Target, a GIY-YIG domain-containing protein from Bradyrhizobium: MKYVYILETLDSFHFYVGITDDLRARLAKHNAGEVPHTSKYGPWRLKTYVAFSNEKQAVAFEKYLKSASGRAFAKKRL

Starting minibinder: QIDMELQFNANGHRIKVEFEFDRKRRKARVVVYVLDRNGKKKLLKVADADEDELLEDKGELTEPDVLVFLFDIAEEFVEELEQ

All structures and changes in binding described here are computed predictions, and none has been confirmed by measurement.

## Variant 1: F71W

With F71W, predicted binding is weaker. Phe71, on the binder's second helix, rests against the target's Arg77 and Leu78. Tryptophan keeps Arg77 but loses Leu78, so its larger ring may fit this spot less well. The starting design remains the current lead.

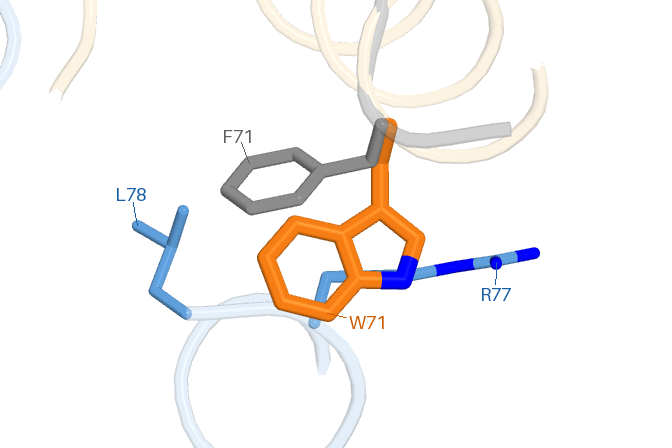
F71W beside target Arg77 and Leu78, with the old side chain gray, the new one orange and the target's residues blue. In every panel, a dashed line is a polar contact in that particular model; the text follows the consensus of the predictions, so the two can differ.

## Variant 2: M4Y, E5V, N9W

Combining M4Y, E5V and N9W, all on the binder's first strand, decreases predicted affinity sharply. In the lead, Met4 lies against target Phe52, Glu5 hydrogen-bonds to target Tyr49, and Asn9 only grazes target Lys47. Valine cannot make that side-chain hydrogen bond, but the variant has no reliable docked model, and the three effects cannot be separated.

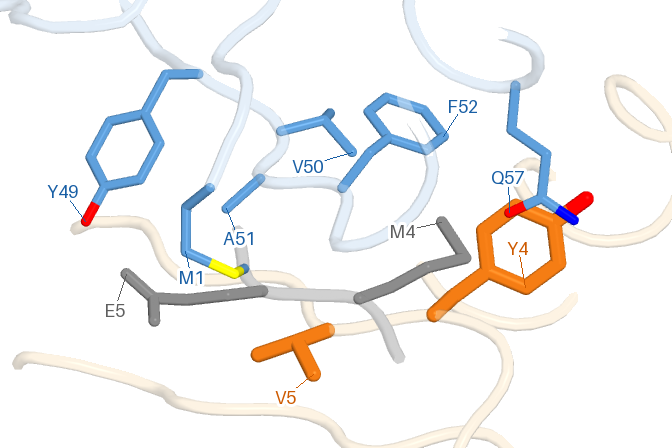
E5V and M4Y with target Met1, Tyr49, Val50, Ala51, Phe52 and Gln57.

## Variant 3: D3F, N9Q, E63L

The variant carrying D3F, N9Q and E63L ranks lower. Binder Asp3 pairs its backbone with target Ser53, while Glu63, on the second helix, leans on target Phe52 and Gln57. Both acidic side chains become hydrophobic, alongside a mild change at Asn9. The binder's placement turns uncertain, and no single edit can be blamed.

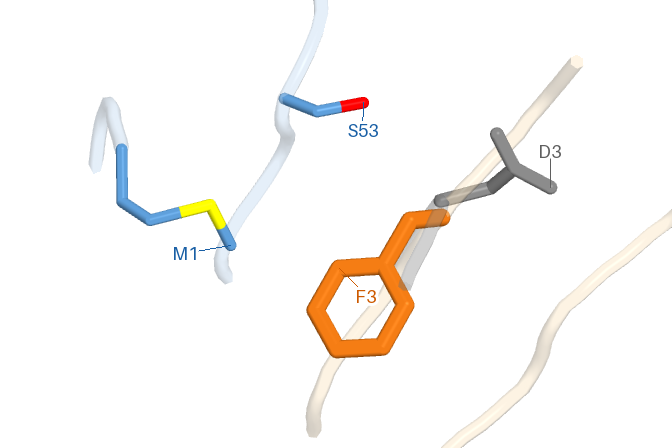
D3F with target Met1 and Ser53.

## Variant 4: I2Q

I2Q alone is computed to be strongly unfavorable. Ile2 sits just before the binder's first strand and only brushes target Met1 and Ser53, and the glutamine version cannot be placed reliably. Such light contacts do not explain so large a loss.

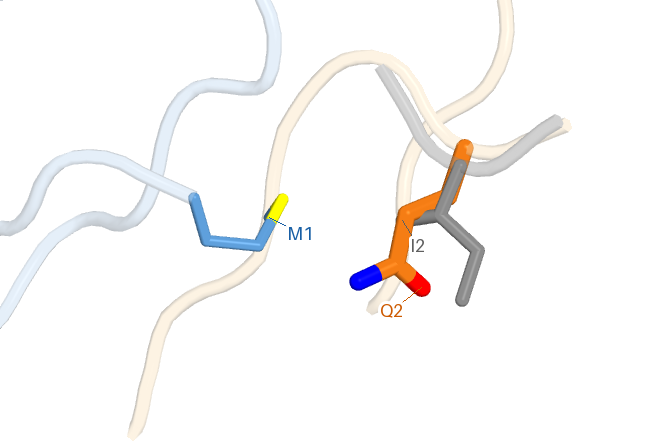
I2Q next to target Met1.

## Variant 5: D3T, M4L, Q7H

For D3T, M4L and Q7H together, predicted binding is much weaker. All three lie on the binder strand that pairs with the target's sheet. Besides the Asp3 and Met4 contacts, this disturbs Gln7, which packs against and hydrogen-bonds to target Tyr49. No dependable complex emerges to show which contact suffers.

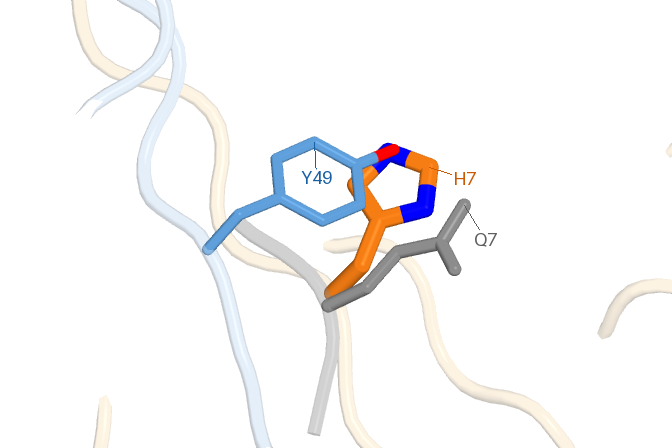
Q7H beside target Tyr49.

## Variant 6: D3I, F8W, L67H

The predicted effect of D3I, F8W and L67H is negative. Leu67, on the binder's second helix, sits among target Val50, Phe61 and Phe73, a hydrophobic patch that a polar histidine probably suits poorly. That is only an inference: the docking is uncertain, and Asp3 and the lightly engaged Phe8 change too.

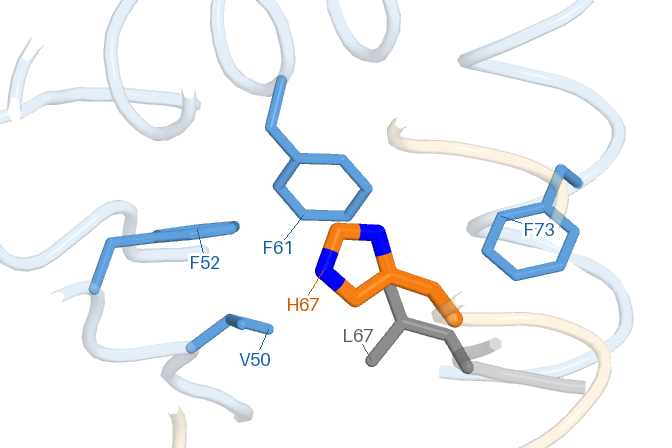
L67H with target Val50, Phe52, Phe61 and Phe73.

## Variant 7: D3S

D3S on its own decreases predicted affinity. Binder Asp3 holds target Ser53 through a backbone hydrogen bond that serine could also make, yet the variant finds no convincing position on the target. The contacts leave this unexplained.

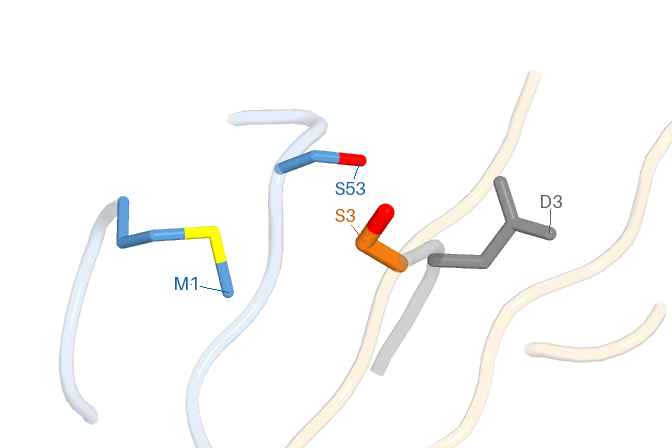
D3S with target Met1 and Ser53.

## Variant 8: M4A

M4A ranks far lower than the current lead, which is still the starting design. The binder's long, flexible methionine covers target Phe52, and alanine offers only a methyl group. Lost hydrophobic packing is a plausible cause, although the modelled complex is unreliable. Bulk alone may not suffice, since the variants with tyrosine or leucine here also fall, albeit with other edits.

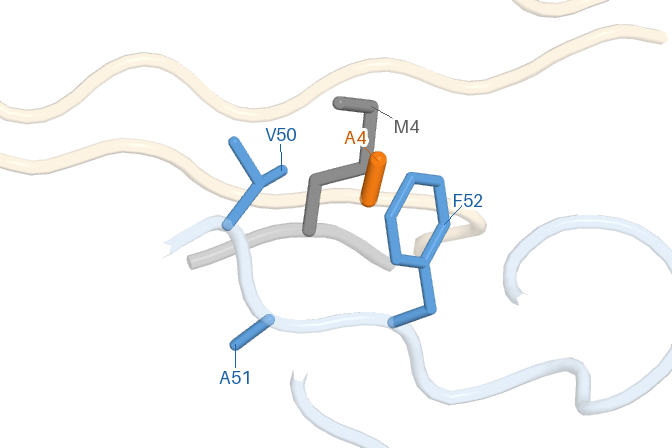
M4A with target Val50, Ala51 and Phe52.

## Variant 9: E5H

With E5H, predicted binding is much weaker. Binder Glu5 pairs its backbone with target Ala51 while its side chain packs against and hydrogen-bonds to Tyr49. The histidine variant has no trustworthy placement, but a neutral ring plausibly fails to reproduce the carboxylate's reach and hydrogen bonding.

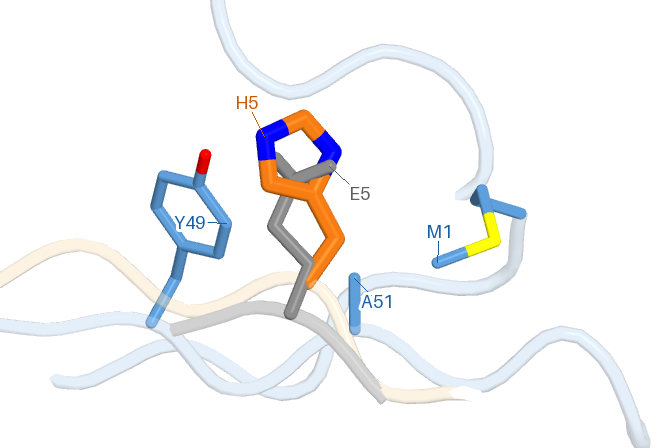
E5H, with the variant laid onto the earlier design's pose, near target Met1, Tyr49 and Ala51.

## Variant 10: E5Q, N9A, V68Q

E5Q, N9A and V68Q are together computed to be highly unfavorable, again without a well-defined complex. Glutamine keeps the shape of binder Glu5 but removes its charge, Asn9 is trimmed, and a polar group replaces Val68 against target Phe73. Every variant that replaces Glu5 falls steeply, though only E5H isolates that position.

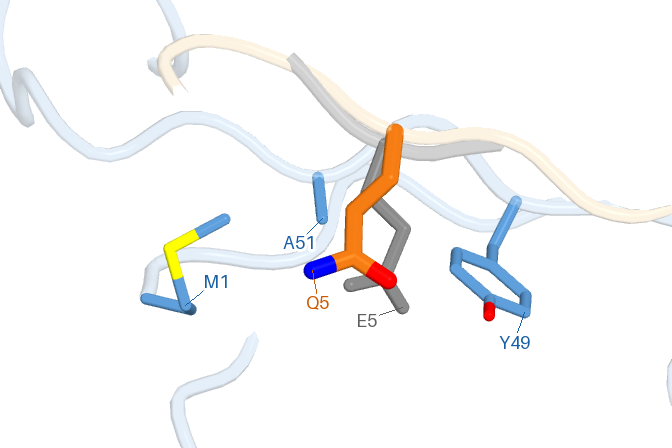
E5Q with target Met1, Tyr49 and Ala51.

## Variant 11: Q7G

Q7G increases predicted affinity and becomes the current lead. Glycine keeps the backbone hydrogen bond to target Tyr49 but gives up glutamine's packing and additional hydrogen bond. Elsewhere, binder Arg14 loses its bond to the backbone of target Lys47, while binder Val68 gains contact with target Arg77. The contacts do not readily explain the gain, though removing the side chain may let the binder settle differently.

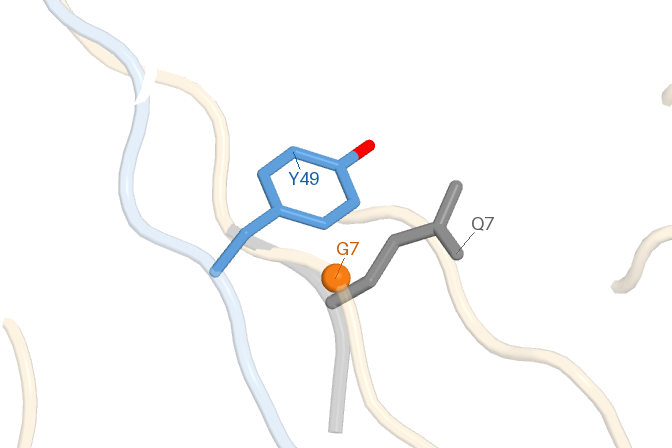
Q7G beside target Tyr49.

## Variant 12: N9P

Adding N9P to the new lead has a negative predicted effect. Binder Asn9 only skims target Leu46 and Lys47, whereas proline packs against Leu46 and the whole binder shifts. Binder Gln1, Phe8 and Leu67 pick up target Gln57, Thr48 and Phe52 respectively, while Val68 loses Arg77. Proline's rigid backbone may strain the strand enough to outweigh the new contacts.

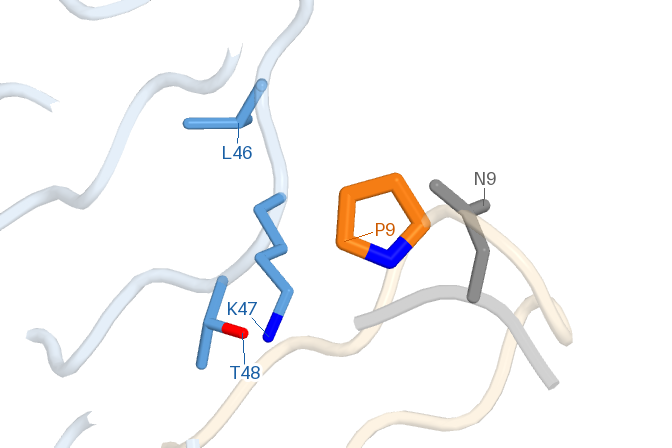
N9P with target Leu46, Lys47 and Thr48.

## Variant 13: F8T

F8T makes predicted binding far weaker. Binder Phe8 has only marginal contact with target Lys47 and Thr48, yet with threonine the docking becomes uncertain. The interface does not account for this. The ring might help support the binder's own fold.

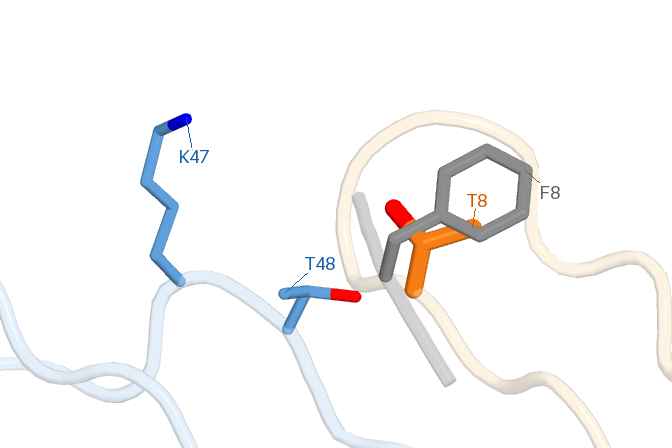
F8T with target Lys47 and Thr48.

## Variant 14: L6I, L67V, F71V

The combination of L6I, L67V and F71V ranks higher and is carried forward as the current lead. On the binder's strand, Ile6 packs against target Val50, which Leu6 only grazes in the previous lead. On the helix, Val67 releases Val50 but keeps target Phe61 and Phe73. Val71 only brushes target Arg77 and Leu78, giving up phenylalanine's packing on Leu78, and binder Val68 loses Arg77.

Smaller helix side chains may let strand and helix fit the hydrophobic patch better together, but none of these edits is tested alone.

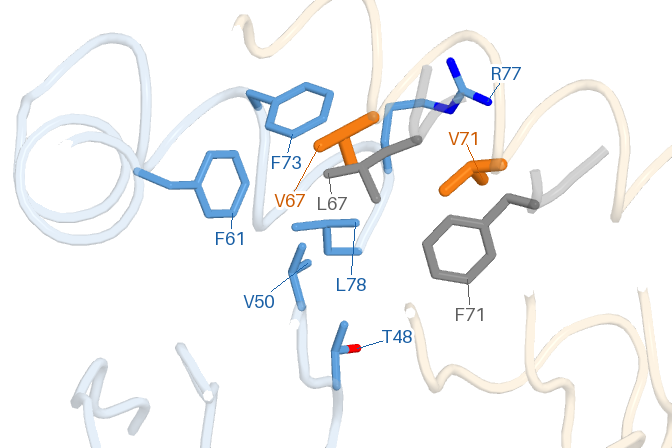
L67V and F71V with target Thr48, Val50, Phe61, Phe73, Arg77 and Leu78.

## Variant 15: D72P

Predicted affinity decreases with D72P. Binder Asp72 forms a salt bridge with target Arg77, which proline reduces to simple packing. Binder Glu63 gains a hydrogen bond to target Gln57, and Val68 and Val71 gain contact with target Tyr64 and Arg77 respectively. These apparently do not repay the lost charge pairing, and proline may also distort the helix.

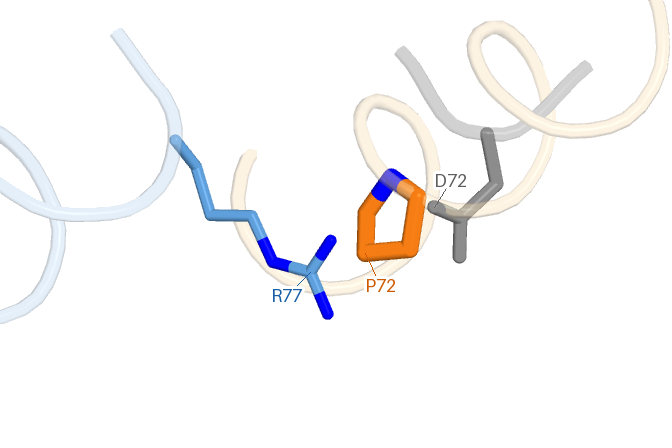
D72P beside target Arg77.

## Variant 16: P64V

P64V is computed to be favorable and joins the current lead. Binder Pro64, on the second helix, contacts target Tyr64. Valine keeps that contact and also reaches target Phe61, while binder Val71 now packs against Arg77. The branched hydrophobic side chain probably covers this aromatic surface more fully.

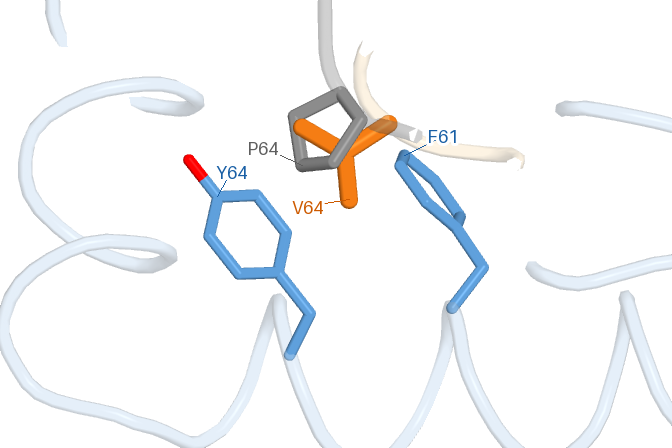
P64V with target Phe61 and Tyr64.

## Variant 17: D3I, F8T, V68I

With D3I, F8T and V68I, predicted binding is weaker, so the lead stays. Binder Ile3 retains the backbone bonds to target Ser53, Ile68 touches target Phe73 as valine does, and Thr8 keeps the lead's packing on target Thr48 while adding a hydrogen bond. These contacts do not explain the loss, although it agrees with the earlier single edits at positions 3 and 8.

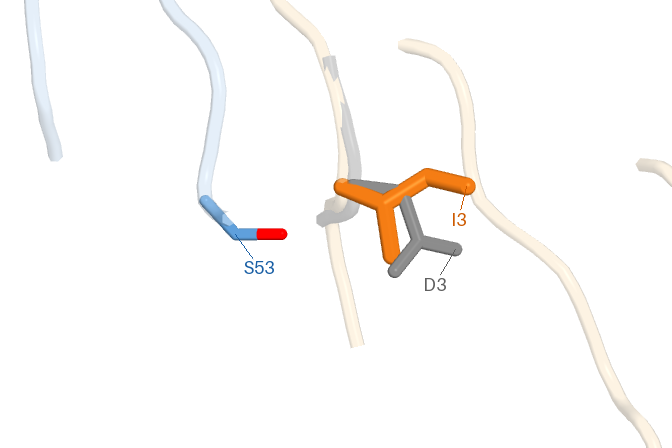
D3I beside target Ser53.

## What the target favors

The best design overall is variant 16, carrying L6I, Q7G, P64V, L67V and F71V. It ranks far higher than the start, and its interface is predicted with confidence.

Final sequence: QIDMEIGFNANGHRIKVEFEFDRKRRKARVVVYVLDRNGKKKLLKVADADEDELLEDKGELTEVDVVVFLVDIAEEFVEELEQ

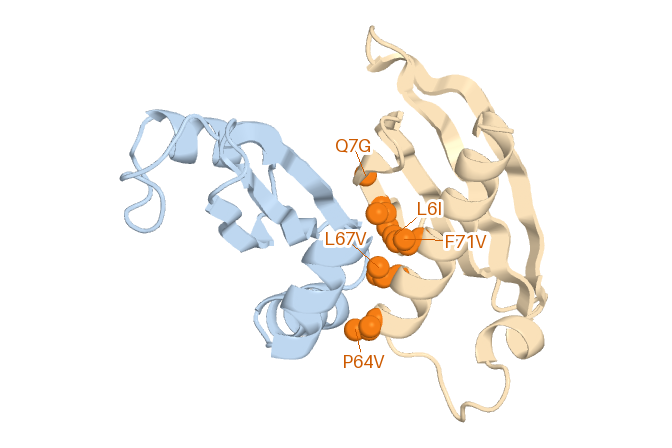
The final complex, with the target pale blue, the binder pale orange and the side chains that differ from the start as orange spheres.

The predictions favor a binder strand that pairs with the target's sheet, with Asp3, Glu5 and Gly7 bonding to the backbone of target Ser53, Ala51 and Tyr49. Position 5 appears to want glutamate for the Tyr49 side chain, while position 7 does better with glycine than glutamine. Hydrophobic Met4 and Ile6 cover target Val50, Met4 also covers Phe52, and Phe8 rests on Thr48.

On the helix, the predictions favor compact hydrophobic side chains with acidic neighbors. Valines at 64, 67 and 68 cover target Phe61, Tyr64 and Phe73, with Glu63 against Ala60 and Phe61. Val71 packs against target Arg77, which forms salt bridges with binder Asp72 and Glu75.

They disfavor tryptophan at 71, proline at 9 or 72, alanine at 4 and, less certainly, polar residues at 67 or 68. Ile2, Asp3 and Phe8 are also best kept, since replacing them lowers predicted affinity even where their side chains seem to do little at the interface.